The target was a glycolipid-binding domain-containing protein from Actinomycetes, possibly a single domain of a longer chain. The site examined combined residues on several strands with those in neighboring loops.

Target sequence: MTIALFWRKLTTPGTDLAFAELTDDALRASGTAVSAEPVPHVCRYELRTLPGFGTESVQVWSEGAGWRRRLRLDRVAGAWRAEGEAFGDAPFAEAPGPVDPDELAEAVDVDIAATALTNILPIRRLKLHKASPGTAVTLPMAWILLPSLKVVLARQTYTVNTDGTINYRQGEFTADLTLDRDGFVRHYPGYATRVVPER

The binder was a nanobody of 121 residues, with the starting sequence: QVQLVESGGGLVQAGGSLRLSCAASGYPVSDLTMGWFRQAPGKEREGVAAMSSASGRTLYADSVKGRFTISRDKGKNTVYLQMDSLKPEDTATYYCAAVYIYHGQIFPYQWGQGTQVTVSS

Structure prediction before any mutation:
């Protein structure tokens, strides 16, 4: 069954709409996010996992006034492959993709910076939504930046709180994530909040 | 791509003021989220201030809050950093950058060449 997830961005004008097919052990999802910052742009994404929620492939498109970019990442037998394209006159010089895909070797999950969708990946893979309070994991992520689609390795810490939220930390930034029953983000302080359309 | 050129650096006594300018070309500065960074000798480059394109919201490093002000003039396609109550520890090369802001952190994607600020005691 496909479900729709709609987030309003909290720190920039923008929205994010994802369509997710979630099973007990895998995710397939697509979505569209728009943002006014750092430059006005649209992001489309497609993601699928293997059984066990390890990332199998992700494709991301980014487009603004007079420019567009595309990135594909595949994780095959524990190794990342990257393919990127850039067209037009973007304000930024960074190329799509990682400088060296081998730098991502430790990462199993992707983090697409345009959406709160991908936080579910480590949560489900490591079963953090069922873990005892105080459980903490620090893990490497293949972090896809928007609008450029540059990819870097990022280390993020998830800590299970006693109240059922999960603390997310990256560097100095922290936030207590509120999740739905399936492990999707409902509220991500300082980043995004889920919205149910009113009639 | 946007091109960024800083100016306005120099030598100043502690307690003094400077205004740095960052002239942008090739793209309107009003459509860009902009930031200022600095790098002291032997240290990592650190974020100092940023201003979002859409909201005009500003962020400052704790070490400069209340002393530094970021602003822009879209008619001149220029971003400024007003630096007041300068301290010797503010001595660094200052860079402007086009950035995005994620979780209150500044991430640059295009840099200027830098301008030197030296604060004598």
């Amino acid at each position: 069954m496909t479900i729709a997830l709609f987030w309003r961005k909290l720190t920039t004008p923008g929205t994010d709409l994802a369509f997710a097919e979630l099973t007990d052990d895998a995710l397939r999802a697509s979505g569209t996010a728009v943002s006014a910052e750092p430059v006005p742009h649209v992001c489309r994404y497609e993601l699928r996992t293997l059984p066990g929620f390890g990332t199998e492939s992700v494709q991301v498109w980014s487009e603004g006034a007079g420019w567009r970019r595309r990135l594909r990442l595949d994780r095959v037998a524990g190794a990342w492959r990257a393919e990127g394209e850039a067209f037009g006159d973007a304000p930024f010089a960074e190329a799509p993709g990682p400088v060296d895909p081998d730098e991502l070797a430790e990462a199993v999950d992707v983090d697409i910076a345009a959406t709160a969708l991908t936080n579910i990946l480590p949560i489900r893979r490591l079963k953090l939504h069922k873990a005892s309070p105080g459980t903490a994991v620090t893990l490497p992520m293949a972090w896809i930046l928007l609008p450029s689609l540059k990819v870097v390795l990022a280390r993020q810490t998830y800590t299970v709180n006693t109240d059922g939220t999960i603390n997310y930390r990256q560097g100095e930034f922290t936030a207590d994530l509120t999740l739905d029953r399936d492990g999707f983000v409902r509220h991500y302080p300082g980043y995004a909040t889920r919205v149910v359309p009113e009639r | 791509q946007v091109q960024l050129v800083e100016s306005g650096g120099g030598l100043v006594q502690a307690g003094g003021s400077l205004r740095l300018s960052c002239a942008a070309s090739g793209y309107p500065v009003s459509d860009l989220t902009m930031g200022w960074f600095r790098q002291a000798p032997g240290k990592e480059r650190e974020g100092v201030a940023a201003m979002s394109s859409a909201s005009g919201r500003t962020l400052y490093a704790d070490s400069v809050k209340g002393r530094f002000t970021i602003s822009r003039d879209k008619g001149k396609n220029t971003v400024y950093l007003q630096m007041d109550s300068l301290k010797p520890e503010d001595t660094a090369t200052y860079y402007c950058a086009a950035v995005y802001i994620y979780h209150g952190q500044i991430f640059p994607y295009q840099w200027g060449q830098g301008t030197q600020v030296t604060v004598s005691s």

Residues were numbered sequentially along each chain, without an antibody numbering scheme. All structures and binding effects described here were computed, and none was measured. Each trial was built on the best design so far, called the parent, and compared with it.

Trial 1 changed aspartate 31 to threonine in CDR1 and serine 55 to threonine in CDR2. The starting design had no reliable placement on the target, so neither old residue had assignable contacts. The variant was expected to be a stronger binder and became the parent. Thr31 grazed the target's Pro38, Val39 and Pro40, and Thr55 grazed its Pro13 and Glu37. Removing a charge beside a nonpolar stretch may have helped, but the two replacements were not separated.

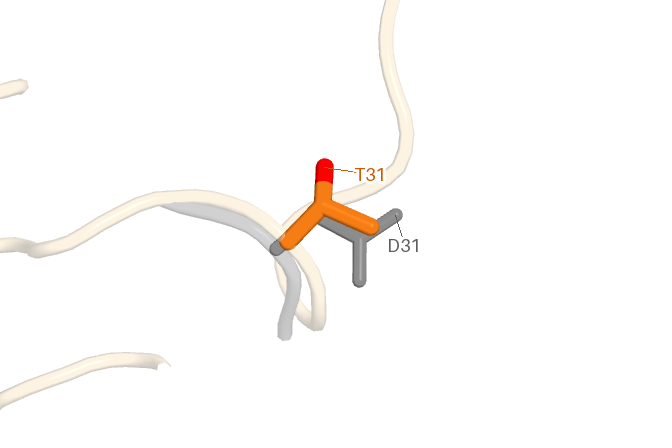
Aspartate 31 to threonine, with no target residue near enough to draw; close-ups show old side chains in gray, new ones in orange and target residues in blue. Here and below, any dashes link polar atoms that lie close in one sampled model; the description keeps to bonds found in a majority of the models.

Trial 2 changed proline 108 to phenylalanine in CDR3, where the proline lightly touched the target's Glu94. A weaker binder was expected, and the parent stayed. The variant could not be placed reliably. Proline restricts the backbone, so it may have mattered more for loop shape than for contact.

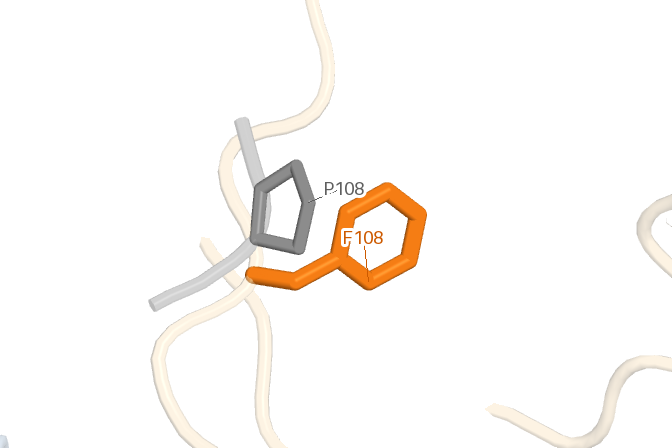
Proline 108 to phenylalanine, with no target residue within drawing distance.

Trial 3 changed glutamine 105 to arginine and tyrosine 109 to arginine, both in CDR3. Gln105 brushed the target's Gln170 and Phe173, while Tyr109 rested against its Pro91 and Phe92. The pair was expected to give a much weaker binder and was dropped. No dependable pose emerged. Trading a ring for a charge on a nonpolar patch was a plausible cause, though either arginine could have contributed.

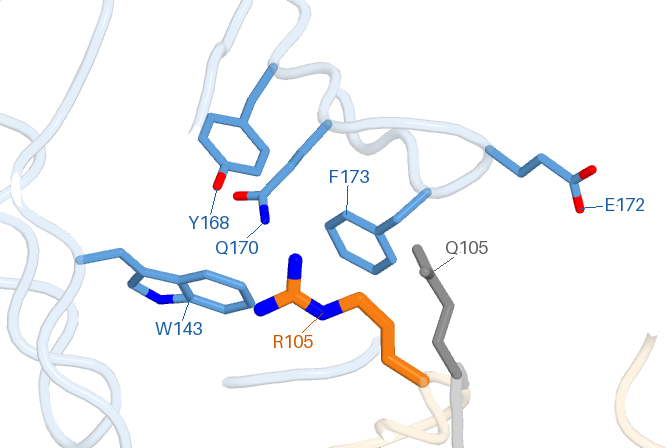
Glutamine 105 to arginine, with target residues including Trp143, Gln170 and Phe173.

Trial 4 changed serine 52 to glycine and threonine 55 back to serine in CDR2, and phenylalanine 107 to tyrosine in CDR3. Ser52 hydrogen-bonded to the target's Glu37, Thr55 grazed Pro13 and Glu37, and Phe107 lay against Trp143. This combination was expected to be a stronger binder, and all three replacements were carried forward.

Gly52 only brushed Glu37 and Tyr107 had no persistent contact, but Ser55 bonded to Glu37 through both backbone and side chain. The binder's Ser53 gained hydrogen bonds to Glu37 and the Ala36 backbone, its Leu32 met Val39, and its Ala54 stopped packing against Glu37. Smaller residues may have let CDR2 settle around the carboxylate, although no replacement could be credited alone.

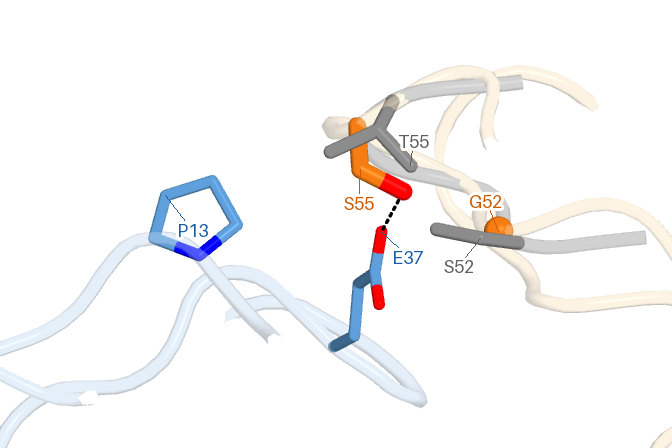
Threonine 55 to serine and serine 52 to glycine, beside the target's Pro13 and Glu37.

Trial 5 changed serine 55 to methionine, at the position that made two hydrogen bonds to the target's Glu37. The result was expected to be a much weaker binder and was discarded. Its placement was uncertain. Methionine has no hydroxyl and is longer than serine or threonine, so it probably removed a bond and crowded the loop.

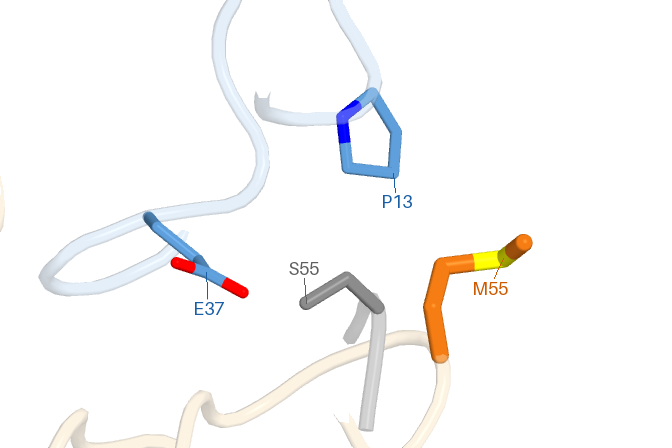
Serine 55 to methionine, beside the target's Pro13 and Glu37.

Trial 6 changed histidine 103 to phenylalanine in CDR3. The histidine sat among the target's Phe173, Tyr188 and Tyr191 and hydrogen-bonded to Tyr188. The variant was expected to be about as strong a binder as the parent, which was retained. Phe103 met the same three rings without the hydrogen bond, while the binder's Tyr102 gained packing with Leu145 and a bond to the Leu146 backbone. Ring packing thus seemed to matter more here than the histidine's bond, unless the new contacts compensated.

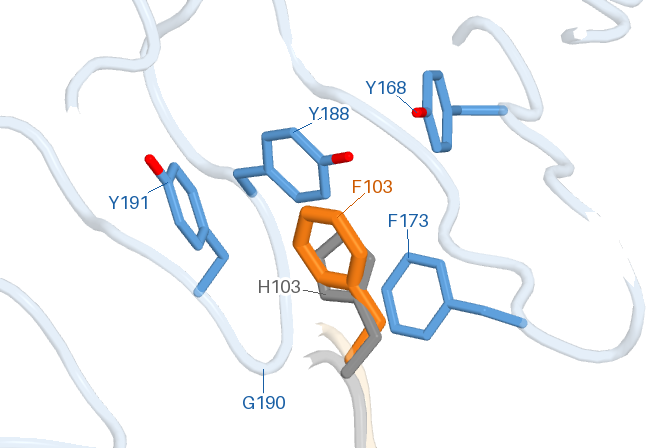
Histidine 103 to phenylalanine, with target residues including Phe173, Tyr188 and Tyr191.

Trial 7 changed tyrosine 100 to arginine in CDR3. The tyrosine packed against the target's Pro38 and Pro147 and hydrogen-bonded to Glu94 and Ser148. Here a much weaker binder was expected, so Tyr100 stayed. The model found no trustworthy pose. Despite the nearby glutamate, a flexible charged chain apparently could not substitute for an aromatic ring.

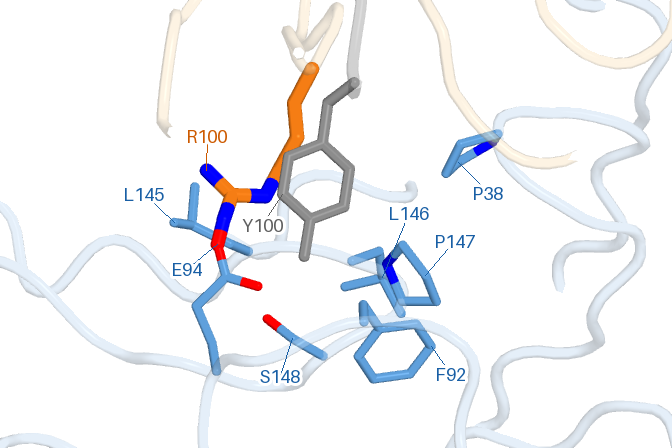
Tyrosine 100 to arginine, with target residues including Pro38, Glu94, Pro147 and Ser148.

Trial 8 changed arginine 57 to aspartate in CDR2 and valine 99 to isoleucine in CDR3. Arg57 leaned on the target's Thr11, and Val99 just reached Pro38. The variant was expected to be a far weaker binder and was set aside. It lacked a reliable pose. An acid in the loop that bound Glu37 may have been repelled, but added bulk at position 99 could not be excluded.

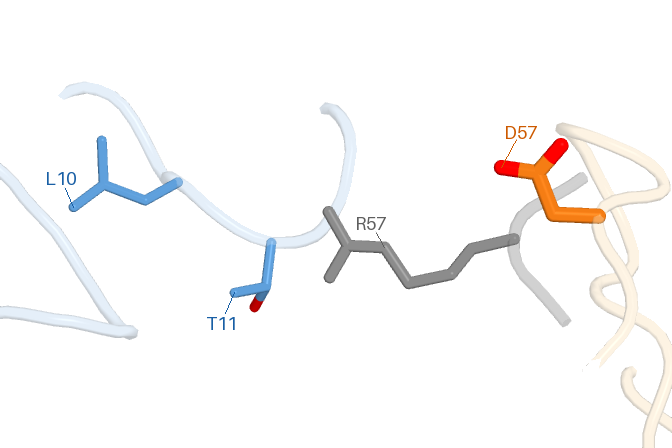
Arginine 57 to aspartate, near the target's Leu10 and Thr11.

Trial 9 changed glycine 52 to isoleucine, alanine 54 to serine and arginine 57 to glycine, all in CDR2. Gly52 brushed the target's Glu37, Ala54 packed against Pro13 and bonded to Glu37 through its backbone, and Arg57 lay against Thr11. Together they were expected to make a weaker binder, and none was kept.

Ile52 and Ser54 both packed against Glu37, which gained hydrogen bonds from the binder's Thr33, Ser53 and Ser54, and Tyr107 reached Trp143. However, these positions no longer held Pro13 or Thr11, Leu32 left Val39, Ser53 lost its bond to Ala36, and Ser55 lost its backbone bond to Glu37. Extra bonds to one glutamate apparently did not repay the losses around it.

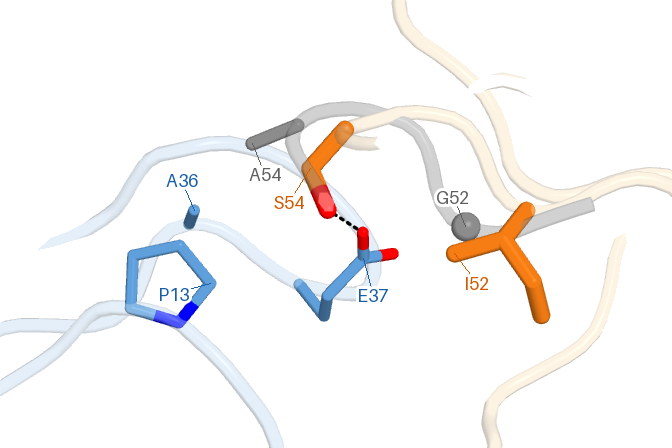
Alanine 54 to serine and glycine 52 to isoleucine, with the target's Pro13, Ala36 and Glu37.

Trial 10 changed tyrosine 100 to tryptophan, again at the residue that touched the target's Pro38 and Pro147 and bonded to Glu94 and Ser148. This variant was expected to be a stronger binder and became the parent. Trp100 gave up both hydrogen bonds and Pro147, packing instead against Pro38, Ala113, Trp143 and Leu145. The binder's Tyr107 met Trp143 and its Tyr109 met Pro38, while Ser53 lost its bond to Ala36. The larger ring probably filled this hydrophobic area better, consistent with the result for arginine.

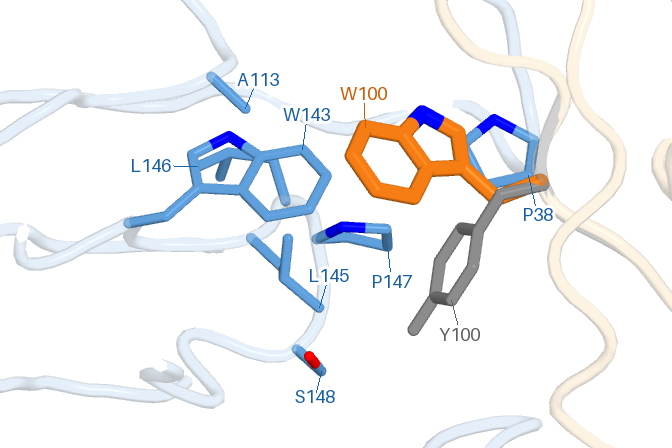
Tyrosine 100 to tryptophan, with target residues including Pro38, Ala113, Trp143 and Leu145.

Trial 11 changed tyrosine 27 to valine in CDR1. The tyrosine lay against the target's Ala90 and Pro91 and hydrogen-bonded to the Asp89 backbone. The replacement was expected to produce a much weaker binder and was rejected. No pose could be trusted. Valine probably lacked the reach for this loop, and it had no hydroxyl to offer.

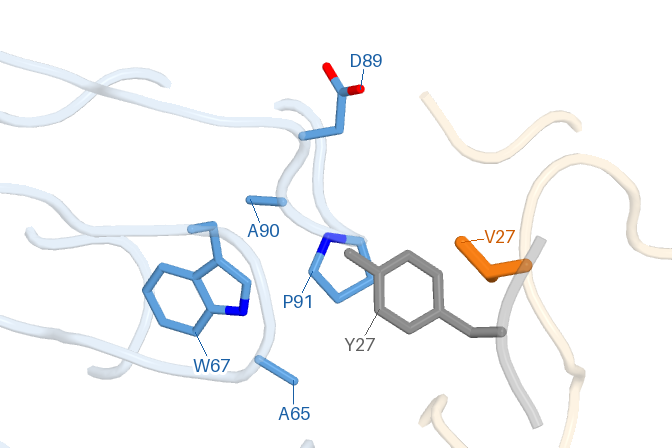
Tyrosine 27 to valine, with the target's Ala65, Trp67, Asp89, Ala90 and Pro91.

Trial 12 changed tyrosine 102 to asparagine in CDR3, where the ring packed against the target's Ala113, Trp143 and Tyr191. A far weaker binder was expected, and the parent was unchanged. The variant had no settled placement. A short polar amide likely could not cover this nonpolar surface.

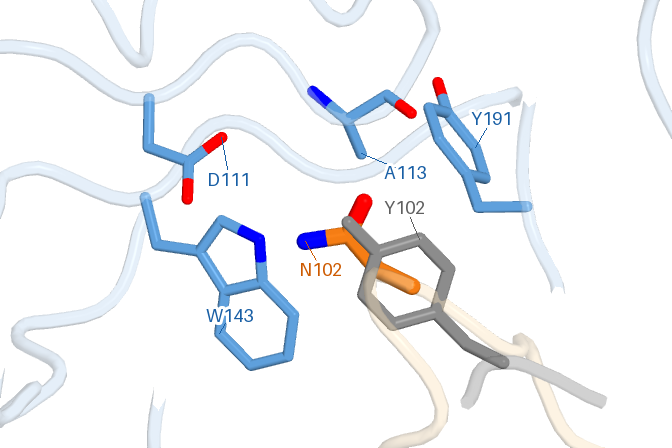
Tyrosine 102 to asparagine, with the target's Asp111, Ala113, Trp143 and Tyr191.

Trial 13 changed tyrosine 27 to tryptophan, histidine 103 to tyrosine and tyrosine 109 to isoleucine. On the target, Tyr27 engaged Asp89 through Pro91, His103 sat among Phe173, Tyr188 and Tyr191, and Tyr109 covered Pro38, Pro91 and Phe92. The variant was expected to be a much weaker binder and was not kept. It could not be positioned reliably, and with three contact points altered together, the cause remained open.

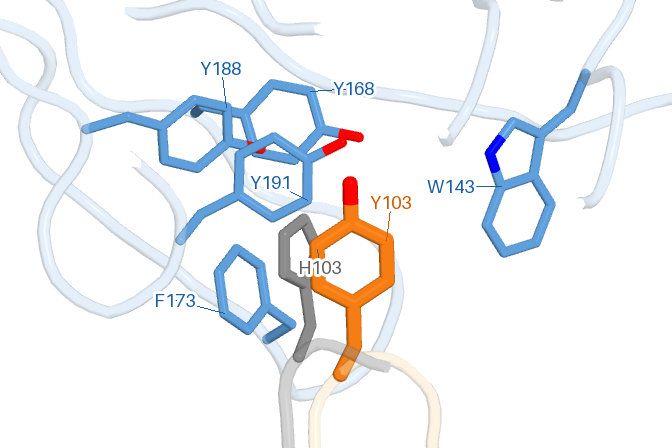
Histidine 103 to tyrosine, with target residues including Phe173, Tyr188 and Tyr191.

Trial 14 changed arginine 57 to phenylalanine. In this parent the arginine only grazed the target's Thr11. The expectation was a much weaker binder, so Arg57 stayed. No reliable pose was found, and the slight original contact did not explain so large an effect. Positive charge near Glu37 may have helped, though the variant with glycine here had kept a pose.

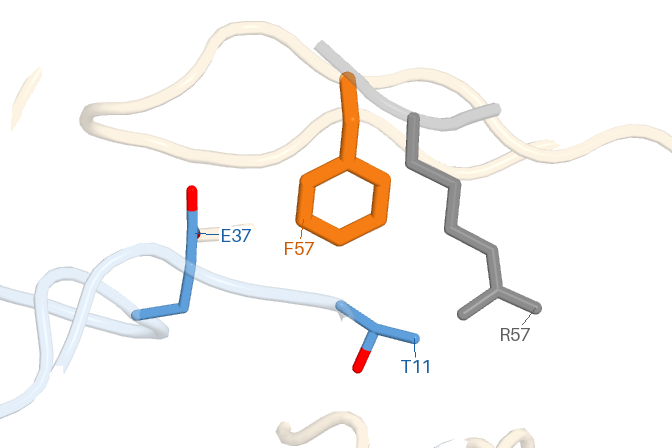
Arginine 57 to phenylalanine, with the target's Thr11 and Glu37.

Trial 15 changed threonine 33 to arginine in CDR1 and histidine 103 to serine. Thr33 packed against the target's Pro38 and shared a backbone hydrogen bond with it, while His103 met the three target rings and bonded to Tyr188. This pair was expected to be a far weaker binder and was dropped. Its pose was uncertain. Arginine may have crowded a close backbone contact, serine may have left the rings uncovered, or both.

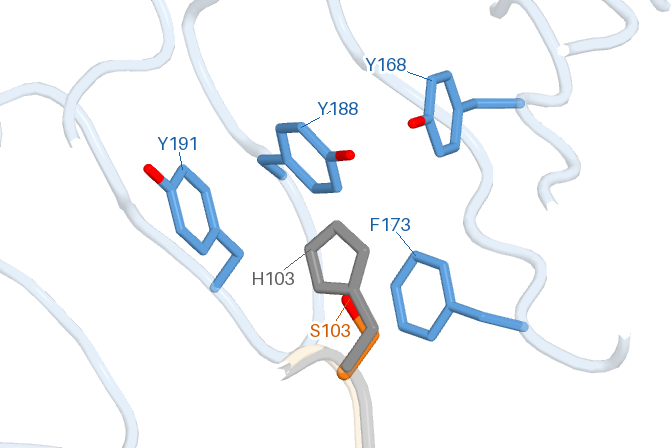
Histidine 103 to serine, overlaid on the parent's pose, with the target's Tyr168, Phe173, Tyr188 and Tyr191.

Trial 16 changed alanine 54 to isoleucine, arginine 57 to threonine and histidine 103 to methionine. Ala54 touched the target's Pro13 and bonded to Glu37 through its backbone, Arg57 grazed Thr11, and His103 occupied the aromatic cluster. A much weaker binder was expected, and the parent stood. The variant had no dependable placement. Bulk at position 54 and the lost ring at 103 were plausible but unseparated causes, as was the loss of Arg57.

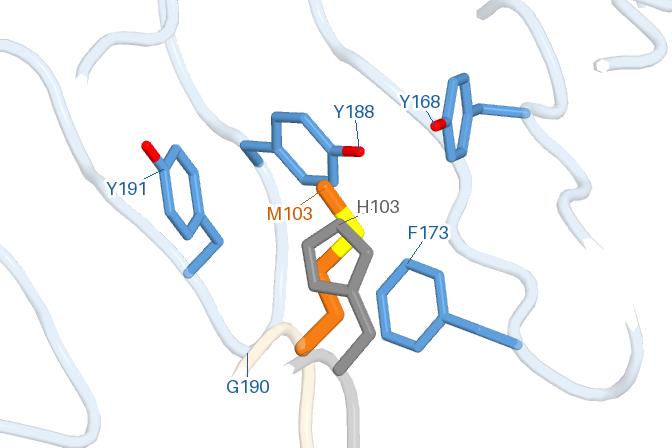
Histidine 103 to methionine, with target residues including Phe173, Tyr188 and Tyr191.

Trial 17 changed proline 28 to threonine in CDR1, at a position with no persistent target contact. The variant was expected to be a much stronger binder and became the parent. Thr28 made no lasting contact either, but its neighbors did. The binder's Tyr27 packed against the target's Trp67, Val29 met Ala65, and Ser30 took over Pro40 from Thr31. Releasing the proline's backbone constraint probably let CDR1 lie more closely along the target.

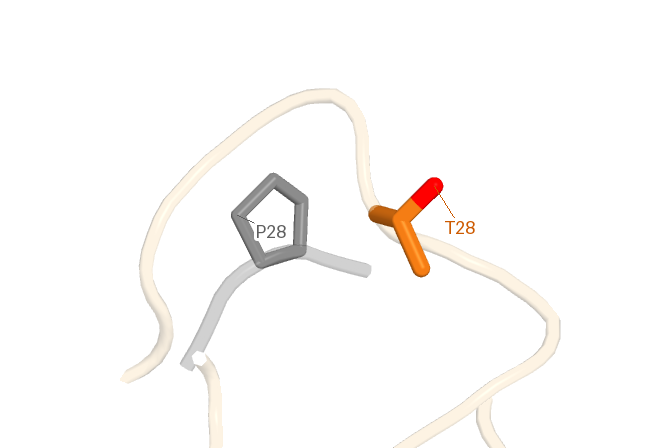
Proline 28 to threonine, with no target residue close enough to draw.

Trial 18 changed tyrosine 102 to lysine and tyrosine 109 to phenylalanine. Tyr102 packed against the target's Ala113, Trp143 and Tyr191, and Tyr109 against Pro38, Pro91 and Phe92. The variant was expected to be a weaker binder and was not adopted.

Phe109 kept all three partners. Lys102 still touched Tyr191 and bonded to the Ala113 backbone, but lost Trp143. The binder's His103 also left Tyr191, and its Val2 lost a backbone bond to Pro91. Lysine's long chain seemed to replace only part of the ring's packing, though the missing hydroxyl at 109 may also have counted.

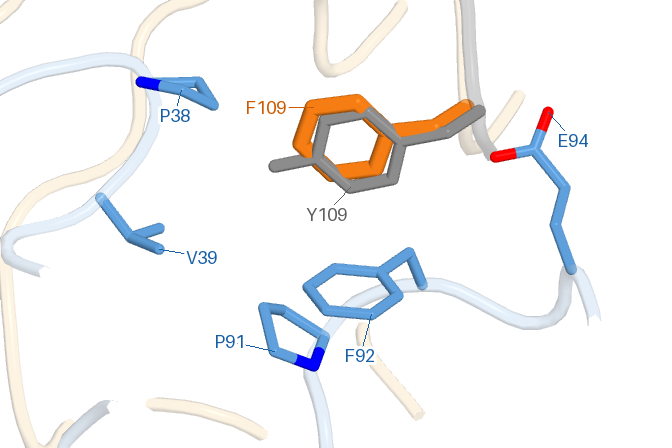
Tyrosine 109 to phenylalanine, with target residues including Pro38, Pro91 and Phe92.

The best design overall came from trial 17. It had a confidently modelled interface and was expected to be a much stronger binder than the start. It carried Thr28, Thr31, Gly52, Trp100 and Tyr107, with position 55 back at serine.

Final sequence: QVQLVESGGGLVQAGGSLRLSCAASGYTVSTLTMGWFRQAPGKEREGVAAMGSASGRTLYADSVKGRFTISRDKGKNTVYLQMDSLKPEDTATYYCAAVWIYHGQIYPYQWGQGTQVTVSS

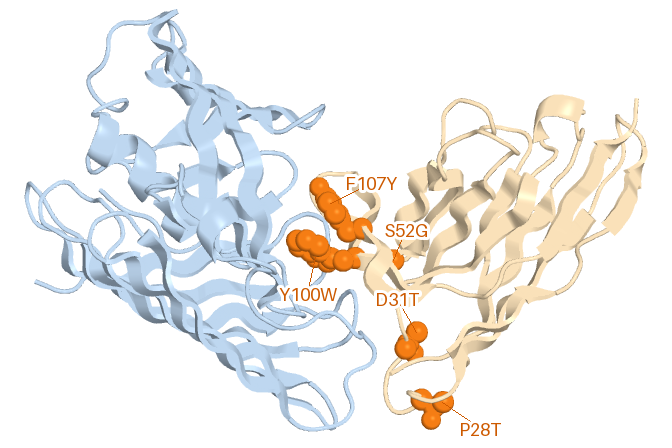
The final complex, with the target in pale blue, the binder in pale orange and side chains that differ from the start as orange spheres.

The predictions favored aromatic CDR3 side chains over the target's nonpolar surface. The binder's Trp100 covered Pro38, Ala113, Trp143 and Leu145, with Tyr102 and Tyr107 also on Trp143. Position 103 accepted histidine or phenylalanine among Phe173, Tyr188 and Tyr191, and Tyr109 spanned Pro38, Pro91 and Phe92.

Around the target's Glu37, the predictions favored a compact CDR2, with Gly52 leaving room, the backbones of residues 53 to 55 and the Ser55 hydroxyl supplying hydrogen bonds, and Arg57 retained beside Thr11. In CDR1 they favored threonine over proline at 28, Tyr27 against the target's Trp67 and Pro91, and a small Thr33 pairing with the Pro38 backbone. The binder's first two residues added backbone bonds to Ala90 and Pro91.

The predictions disfavored charged or small residues in place of the contacting rings, a long side chain at 55 and phenylalanine at 57. Prolines had to be judged individually, since replacing Pro28 raised the expected binding strength and replacing Pro108 lowered it.